# Tuning a minibinder against a helix-turn-helix protein

The target is an HTH cro/C1-type domain-containing protein from Cytophagales: MPNHKNKDTEVTTPEAEKHILRQLSEPVSRVFIAMRKEKGYTSYESFAFDVDFPRAQYWRVETGRHNLTLRTLARLLAIHDVPVVQFLRHVIAEHEAMYPPSKMAGRPSKE

The starting design is a 65-residue, three-helix minibinder: MTPLERYAELLDIFEELDDSDDEEERRELGRESDRRFDELMEAAGFPSADEMDPLDDEYERRSSQ

Backbone model:
């Protein structure tokens, strides 16, 4: 008898796509927050104003509720004047902080 | 207009911003989106994450064009 597949393994998974999208978008948002703060901006509004970027759209970038086009990403990277490879290294660092390669390291707390 | 409907209008403008290379058009769209964003914040009813997430997902799928 051939190896049968569960019907759930045959379903294209919009859930998997959404999960991957969030794994991409959320670390990117953290990188933009960090780069803004490194430049001395304590608020997203003052940063967006100074660089002439739409404030509401920039809010969405920092909240992780975005599907950035490569064009918009390129515009933001040009504003920060950061090399693409360096940006990607920052994203990797944030991703590893959010999704550590190992299980949670903590010990069970003692009562 | 409900807060979620106001949020959807913002998402429409964000798609236009993503597609625009015209600096004057981007400024006009930016001012409009900022005004609508401020109105949403003033309405004391930013939609919950549970309400916004499905709408974001739908817009993200359609913006893949």
């Amino acid at each position: 008898m051939p190896n049968h597949k569960n019907k759930d393994t045959e379903v294209t998974t919009p859930e998997a796509e959404k999960h991957i999208l969030r794994q991409l978008s959320e670390p990117v948002s953290r990188v933009f927050i960090a780069m803004r703060k490194e430049k001395g901006y304590t608020s997203y509004e003052s940063f967006a104003f100074d660089v002439d970027f739409p404030r509401a759209q920039y809010w969405r970038v920092e909240t992780g509720r975005h599907n950035l086009t490569l064009r918009t990403l390129a515009r933001l990277l040009a504003i920060h004047d950061v090399p693409v490879v360096q940006f990607l290294r920052h994203v990797i660092a944030e991703h590893e902080a959010m999704y550590p390669p190992s299980k949670m390291a903590g010990r069970p707390s003692k009562e | 207009m409900t807060p979620l409907e106001r949020y959807a209008e913002l998402l429409d403008i964000f798609e236009e911003l993503d597609d625009s290379d015209d600096e004057e058009e981007r400024r006009e769209l930016g001012r409009e989106s900022d005004r609508r964003f401020d109105e949403l914040m003033e309405a004391a009813g930013f939609p919950s994450a549970d309400e916004m997430d499905p709408l974001d997902d739908e817009y993200e799928r359609r913006s893949s064009q």

The target's site combines a hydrophobic patch (Pro54, Ala56, Trp59) with polar residues (Gln57, Thr69, Thr72) and many arginines, including Arg55, Arg60, Arg65, Arg71 and Arg75. Every structure and outcome here is computed rather than measured in a lab.

Each variant mutates the baseline, meaning the best design so far. Residues belong to the binder unless marked as the target's.

## 1. Asp21→Leu and Glu60→Asp

How do these mutations affect the bound state? It is predicted to be greatly destabilised, so the baseline stays. Asp21 forms a salt bridge with target Arg71, which leucine cannot do, and Glu60 rests against target Asn67, which a shorter aspartate may not reach. The variant has no reliable bound arrangement, so both explanations are inferences.

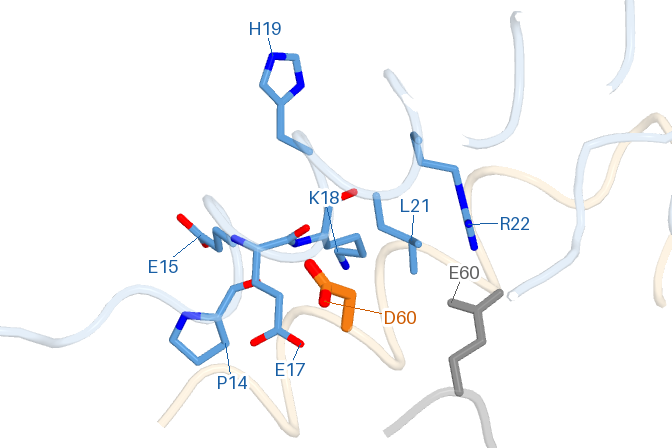
Glu60→Asp overlaid on the baseline pose near target Lys18 and Arg22, with the old side chain gray, the new one orange and target residues blue. Throughout, dashed lines are the polar contacts of just the one model drawn; only those that persist from model to model count as bonds in the text.

## 2. Tyr7→Leu and Phe37→Leu

After these mutations, is the target bound more or less avidly? More avidly, the prediction suggests, and this becomes the baseline. Tyr7 lies against target Trp59, whereas Leu7 only grazes target Arg60. Leu37 keeps phenylalanine's contacts with target Ala56 and Trp59.

Elsewhere, Asp21 gains a salt bridge to target Arg75 and Asp34 a backbone hydrogen bond to target Arg55, while Phe46 leaves target Trp59. Smaller side chains may let the binder settle differently.

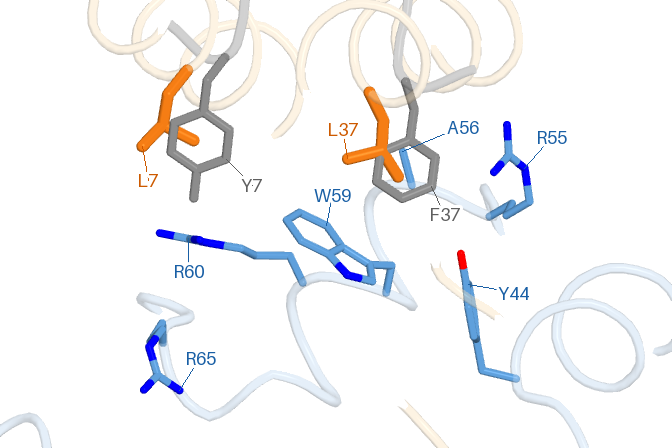
Tyr7→Leu and Phe37→Leu with target Ala56, Trp59 and Arg60.

## 3. Asp21→Asn and Asp38→Ser

Would swapping the baseline for this variant improve the binder? No, it is a large predicted setback. Asp21 and Asp38 pair with target Arg75 and Arg55, respectively. Both replacements are polar but uncharged, so the loss of those salt bridges is a plausible cause.

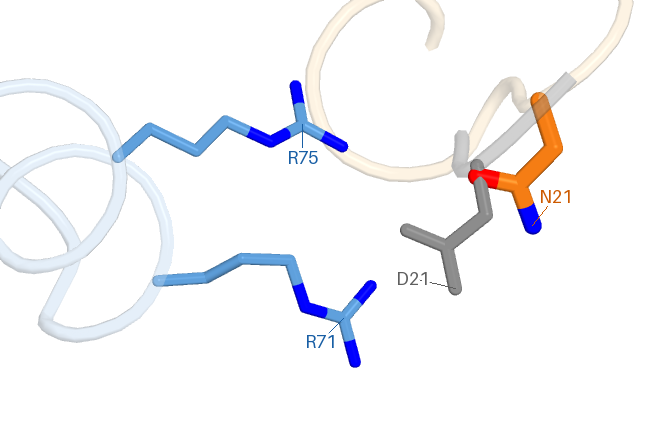
Asp21→Asn with target Arg71 and Arg75.

## 4. Leu7→Ile, Gly30→Pro, Ala49→Leu and Glu60→Asp

Are these mutations likely to strengthen binding? No, they are predicted to weaken it sharply. Leu7 brushes target Arg60, Gly30 target Pro54, and Ala49 target Tyr44 and Trp59, while Glu60 has no consistent partner in this baseline. Such light contacts explain little, though proline could disrupt the second helix and Leu49 could crowd the target's aromatic rings.

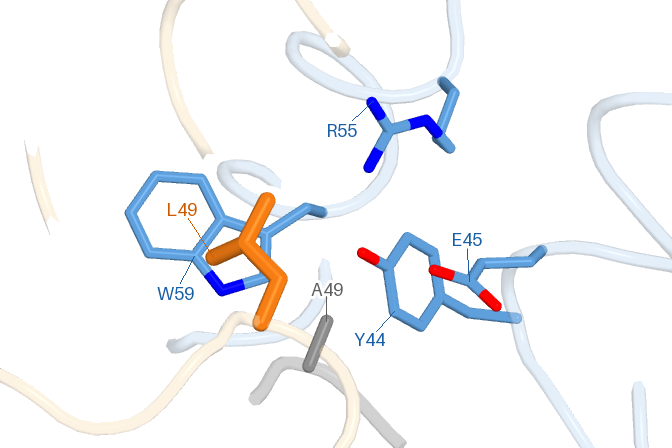
Ala49→Leu overlaid on the baseline pose near target Tyr44 and Trp59.

## 5. Leu17→Tyr and Ser20→Pro

Does binding come through these mutations intact? No, modelled binding is much weaker. Leu17 nestles against target Pro54 and Gln57, where a bulky tyrosine may not fit. Ser20 only skims target Arg75, but proline could reshape its loop, which also carries Asp21.

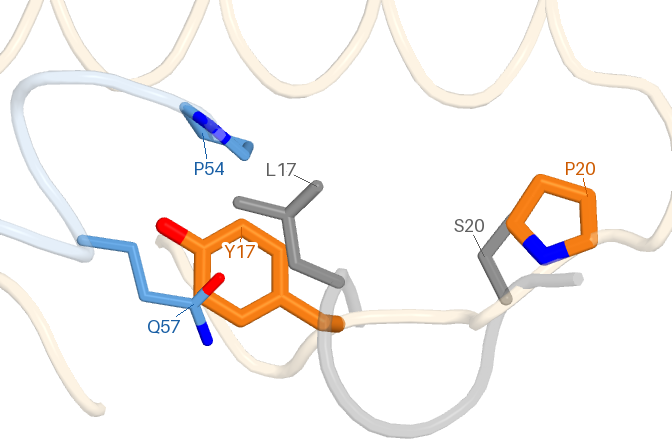
Leu17→Tyr and Ser20→Pro overlaid on the baseline pose near target Pro54 and Gln57.

## 6. Met41→Asp and Asp57→Gln

Are these mutations deleterious to binding? Yes, severely so in the prediction. Met41 leans on target Trp59, and aspartate would put a charge beside that largely nonpolar ring. Asp57 has no persistent target contact here, making position 41 the likelier cause.

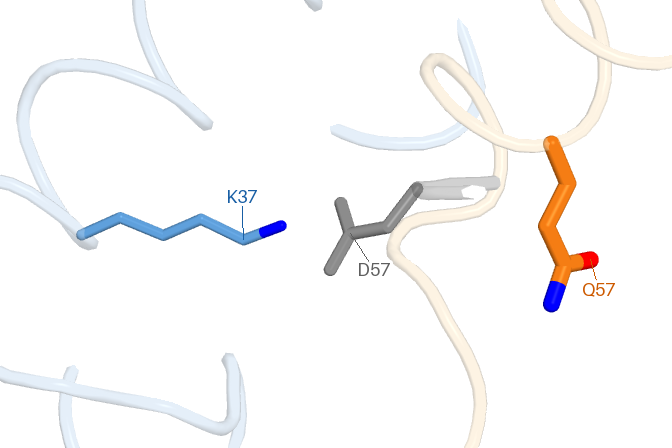
Asp57→Gln overlaid on the baseline pose with target Lys37.

## 7. Asp18→His and Met41→Leu

What does this pair do to the bound state? The computed complex is strongly destabilised. Asp18 hydrogen-bonds to target Gln57 and Thr72 and sits against target Thr69, a geometry that a histidine ring probably cannot copy. Leu41 stays hydrophobic but may meet target Trp59 less well than flexible methionine.

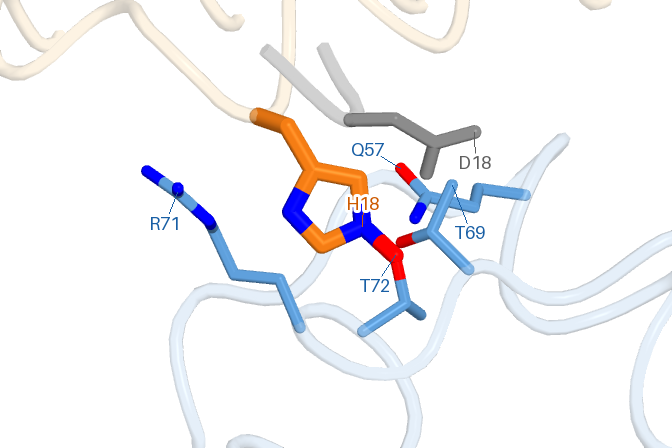
Asp18→His with target Gln57, Thr69 and Thr72.

## 8. Leu10→Gly, Asp18→Glu, Arg26→Gln and Asp57→Glu

Does this variant hold the target more or less tightly? Far less tightly, by prediction. Glu18 keeps the charge, but its extra carbon could misalign the hydrogen bonds to target Gln57 and Thr72. Gln26 removes a like charge beside target Arg75, yet may sacrifice packing there. Neither Leu10 nor Asp57 consistently touches the target, though glycine could loosen the first helix.

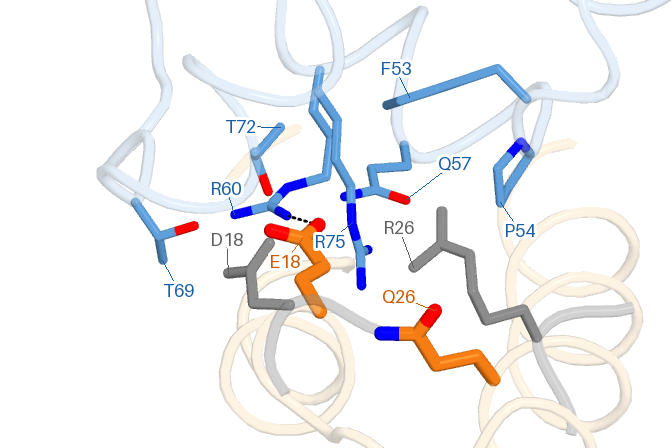
Asp18→Glu and Arg26→Gln with target Gln57, Thr72 and Arg75.

## 9. Asp34→Leu and Ala49→Trp

Would this variant be an upgrade on the baseline? No, the prediction is a major step back. Asp34 forms a salt bridge with target Arg55 and backbone hydrogen bonds involving target Arg55 and Ala56. Leucine's side chain offers no polar interactions, and tryptophan may be too large where Ala49 grazes target Tyr44 and Trp59.

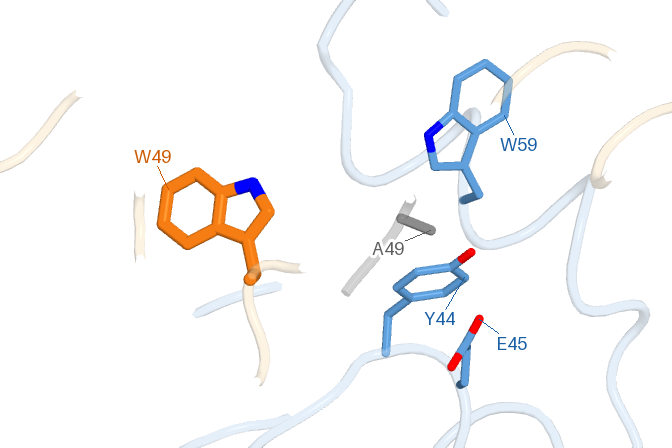
Ala49→Trp overlaid on the baseline pose near target Tyr44, Glu45 and Trp59.

## 10. Asp18→Leu and Arg27→Glu

Should we expect stronger binding from this pair? No, it is expected to be much weaker. Leucine cannot supply Asp18's hydrogen bonds to target Gln57 and Thr72. Meanwhile, reversing the charge at position 27 could turn a salt bridge with target Asp52 into repulsion.

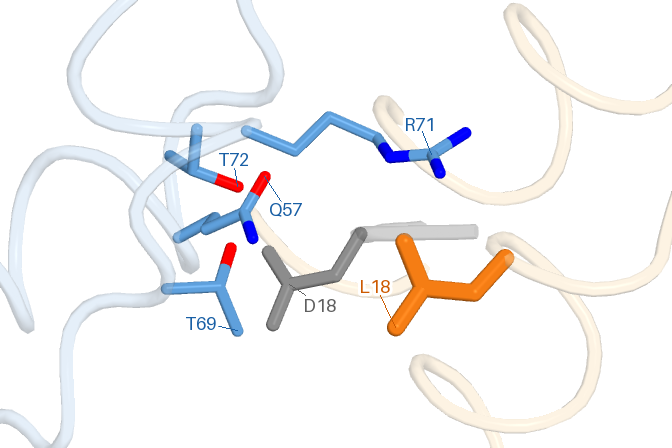
Asp18→Leu overlaid on the baseline pose near target Gln57, Thr69 and Thr72.

## 11. Met41→Gly, Asp50→Ser, Asp53→Arg and Asp57→Glu

Is binding preserved after these mutations? No, predicted binding falls steeply. Glycine removes the side chain that meets target Trp59 and tends to destabilise helices. The aspartates have no regular partners in this baseline, though a less negative third helix may suit the arginine-rich site poorly.

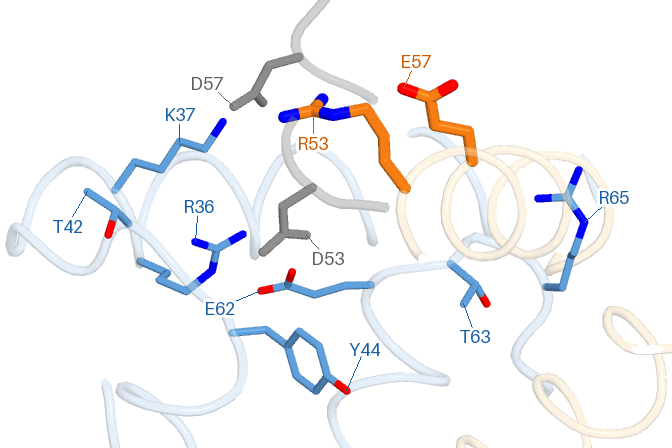
Asp53→Arg and Asp57→Glu overlaid on the baseline pose near target Lys37, Thr63 and Arg65.

## 12. Arg26→Tyr and Glu60→Arg

Does this pair harm binding? Yes, the modelled harm is large. Arg26 lies against target Arg75 despite their shared charge, and a rigid tyrosine may fit that space badly. Glu60 lacks a stable contact, but arginine there adds positive charge to a binder facing a basic site. The contacts do not settle the cause.

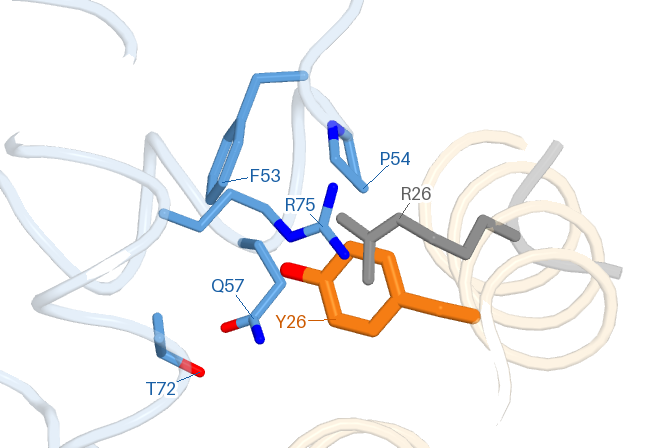
Arg26→Tyr with target Pro54, Gln57 and Arg75.

## 13. Leu37→Ile and Asp57→Ala

How does the bound state respond to these mutations? It is predicted to be far less stable. Leu37 fits against target Ala56 and Trp59, and isoleucine, branching closer to the backbone, may have the wrong shape. Asp57 has no fixed partner, but the loss of its charge could also contribute.

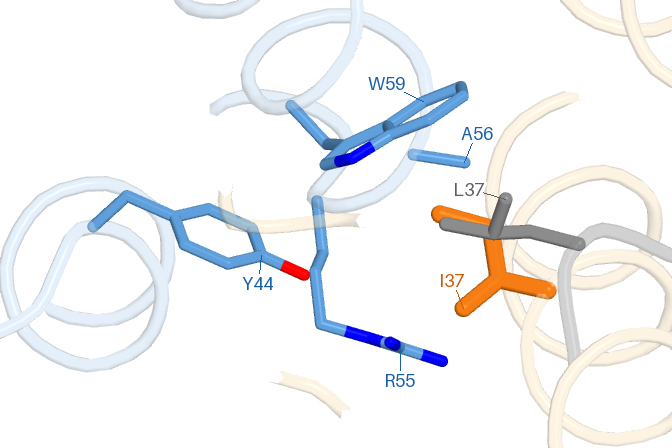
Leu37→Ile overlaid on the baseline pose near target Ala56 and Trp59.

## 14. Phe14→Ile and Ala49→Ser

Is binding more or less avid with this pair? More avid, as modelled, and both mutations join the baseline. Ile14 keeps phenylalanine's contacts with target Ala56, Gln57 and Arg60 and adds target Trp59. Ser49 gives up alanine's faint touch on target Tyr44 and Trp59.

Leu10 now reaches target Trp59, and Asp18 gains a backbone hydrogen bond with target Thr69. Asp21 trades its salt bridge to target Arg75 for packing against target Arg71. The smaller Ile14 may seat the first helix better, though neither mutation is tested alone.

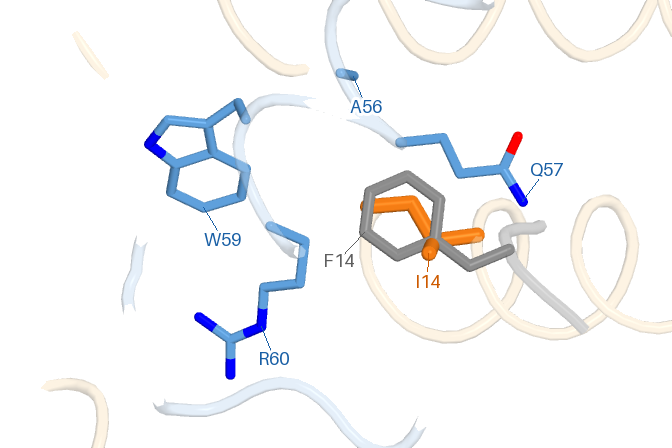
Phe14→Ile with target Ala56, Gln57, Trp59 and Arg60.

## 15. Arg26→Gln, Asp34→Asn, Asp53→Phe and Asp57→Glu

Would trading the baseline for this variant be progress? No, it is a large computed setback. In this baseline, Arg26 hydrogen-bonds to target Gln57, Asp34 engages the backbone of target Arg55 and Ala56, and both Asp53 and Asp57 pair with target Arg65. Asparagine is a weaker hydrogen-bond acceptor than aspartate, and phenylalanine cannot form a salt bridge, so several losses may add up.

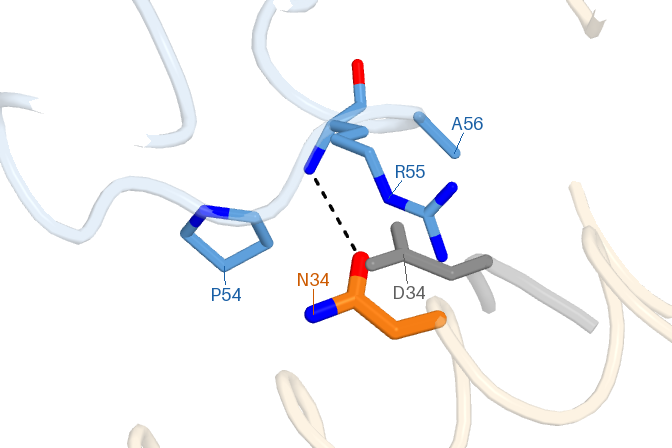
Asp34→Asn with target Pro54, Arg55 and Ala56.

## 16. Glu15→Asp, Leu37→Phe, Asp53→Tyr and Asp56→Leu

Is this set likely to strengthen binding? Yes, the prediction improves, and all four mutations are kept. Tyr53 exchanges a salt bridge with target Arg65 for packing against target Thr63. Leu56 gives up one with target Arg60 but covers target Trp59 and Thr63 while still touching target Arg65. The restored Phe37 holds target Ala56 and Trp59, and Asp15 newly brushes target His66.

Asp18 and Ser49 gain hydrogen bonds to target His66 and Tyr44, respectively. Leu10 and Ile14 leave target Trp59, and Glu23 loses a salt bridge to target Arg75. Broader nonpolar packing may outweigh the lost charge pairs, but no single mutation can take the credit.

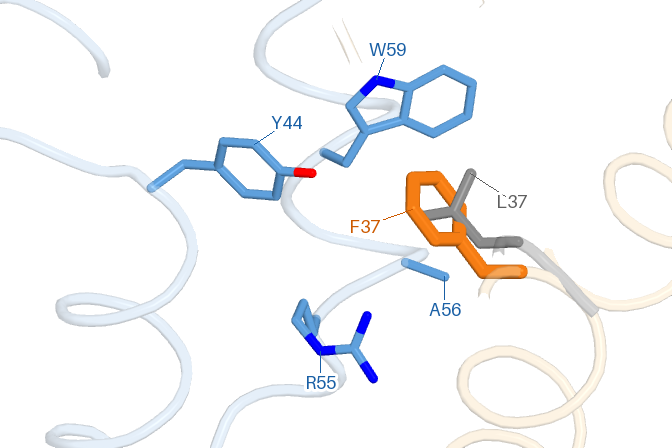
Leu37→Phe with target Tyr44, Ala56 and Trp59.

## What this target wants from a binder

Variant 16 is the best overall, with a confidently modelled interface and far better predicted binding than the start. It carries Tyr7→Leu, Phe14→Ile, Glu15→Asp, Ala49→Ser, Asp53→Tyr and Asp56→Leu.

Its sequence is: MTPLERLAELLDIIDELDDSDDEEERRELGRESDRRFDELMEAAGFPSSDEMYPLLDEYERRSSQ

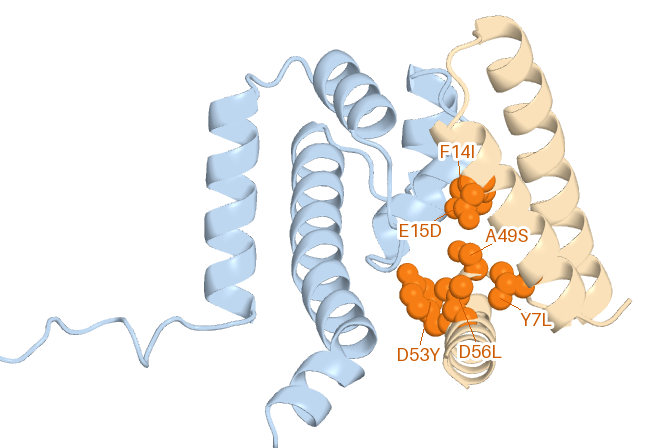
The final complex, with the target pale blue, the binder pale orange and side chains that differ from the start as orange spheres.

The predictions favor well-fitted hydrophobic side chains at the centre: Ile14 and Leu17 around target Gln57, and Phe37, Met52 and Leu56 around target Trp59, with Tyr53 alongside on target Thr63. Position 37 accepts phenylalanine or leucine.

They also favor short, acidic anchors. Asp18 hydrogen-bonds to target Gln57, His66 and Thr72, and Asp34 to the backbone of target Arg55 and Ala56. Asp21, Asp38, Asp57 and Glu60 face target arginines, while a small serine at 49 meets target Tyr44.

Because mutations always come in groups here, the warnings are tentative. The predictions argue against replacing Asp18, Asp21, Arg26, Asp34 or Met41, adding bulk at 17 or 49, placing isoleucine at 37, and introducing proline or glycine within the helices.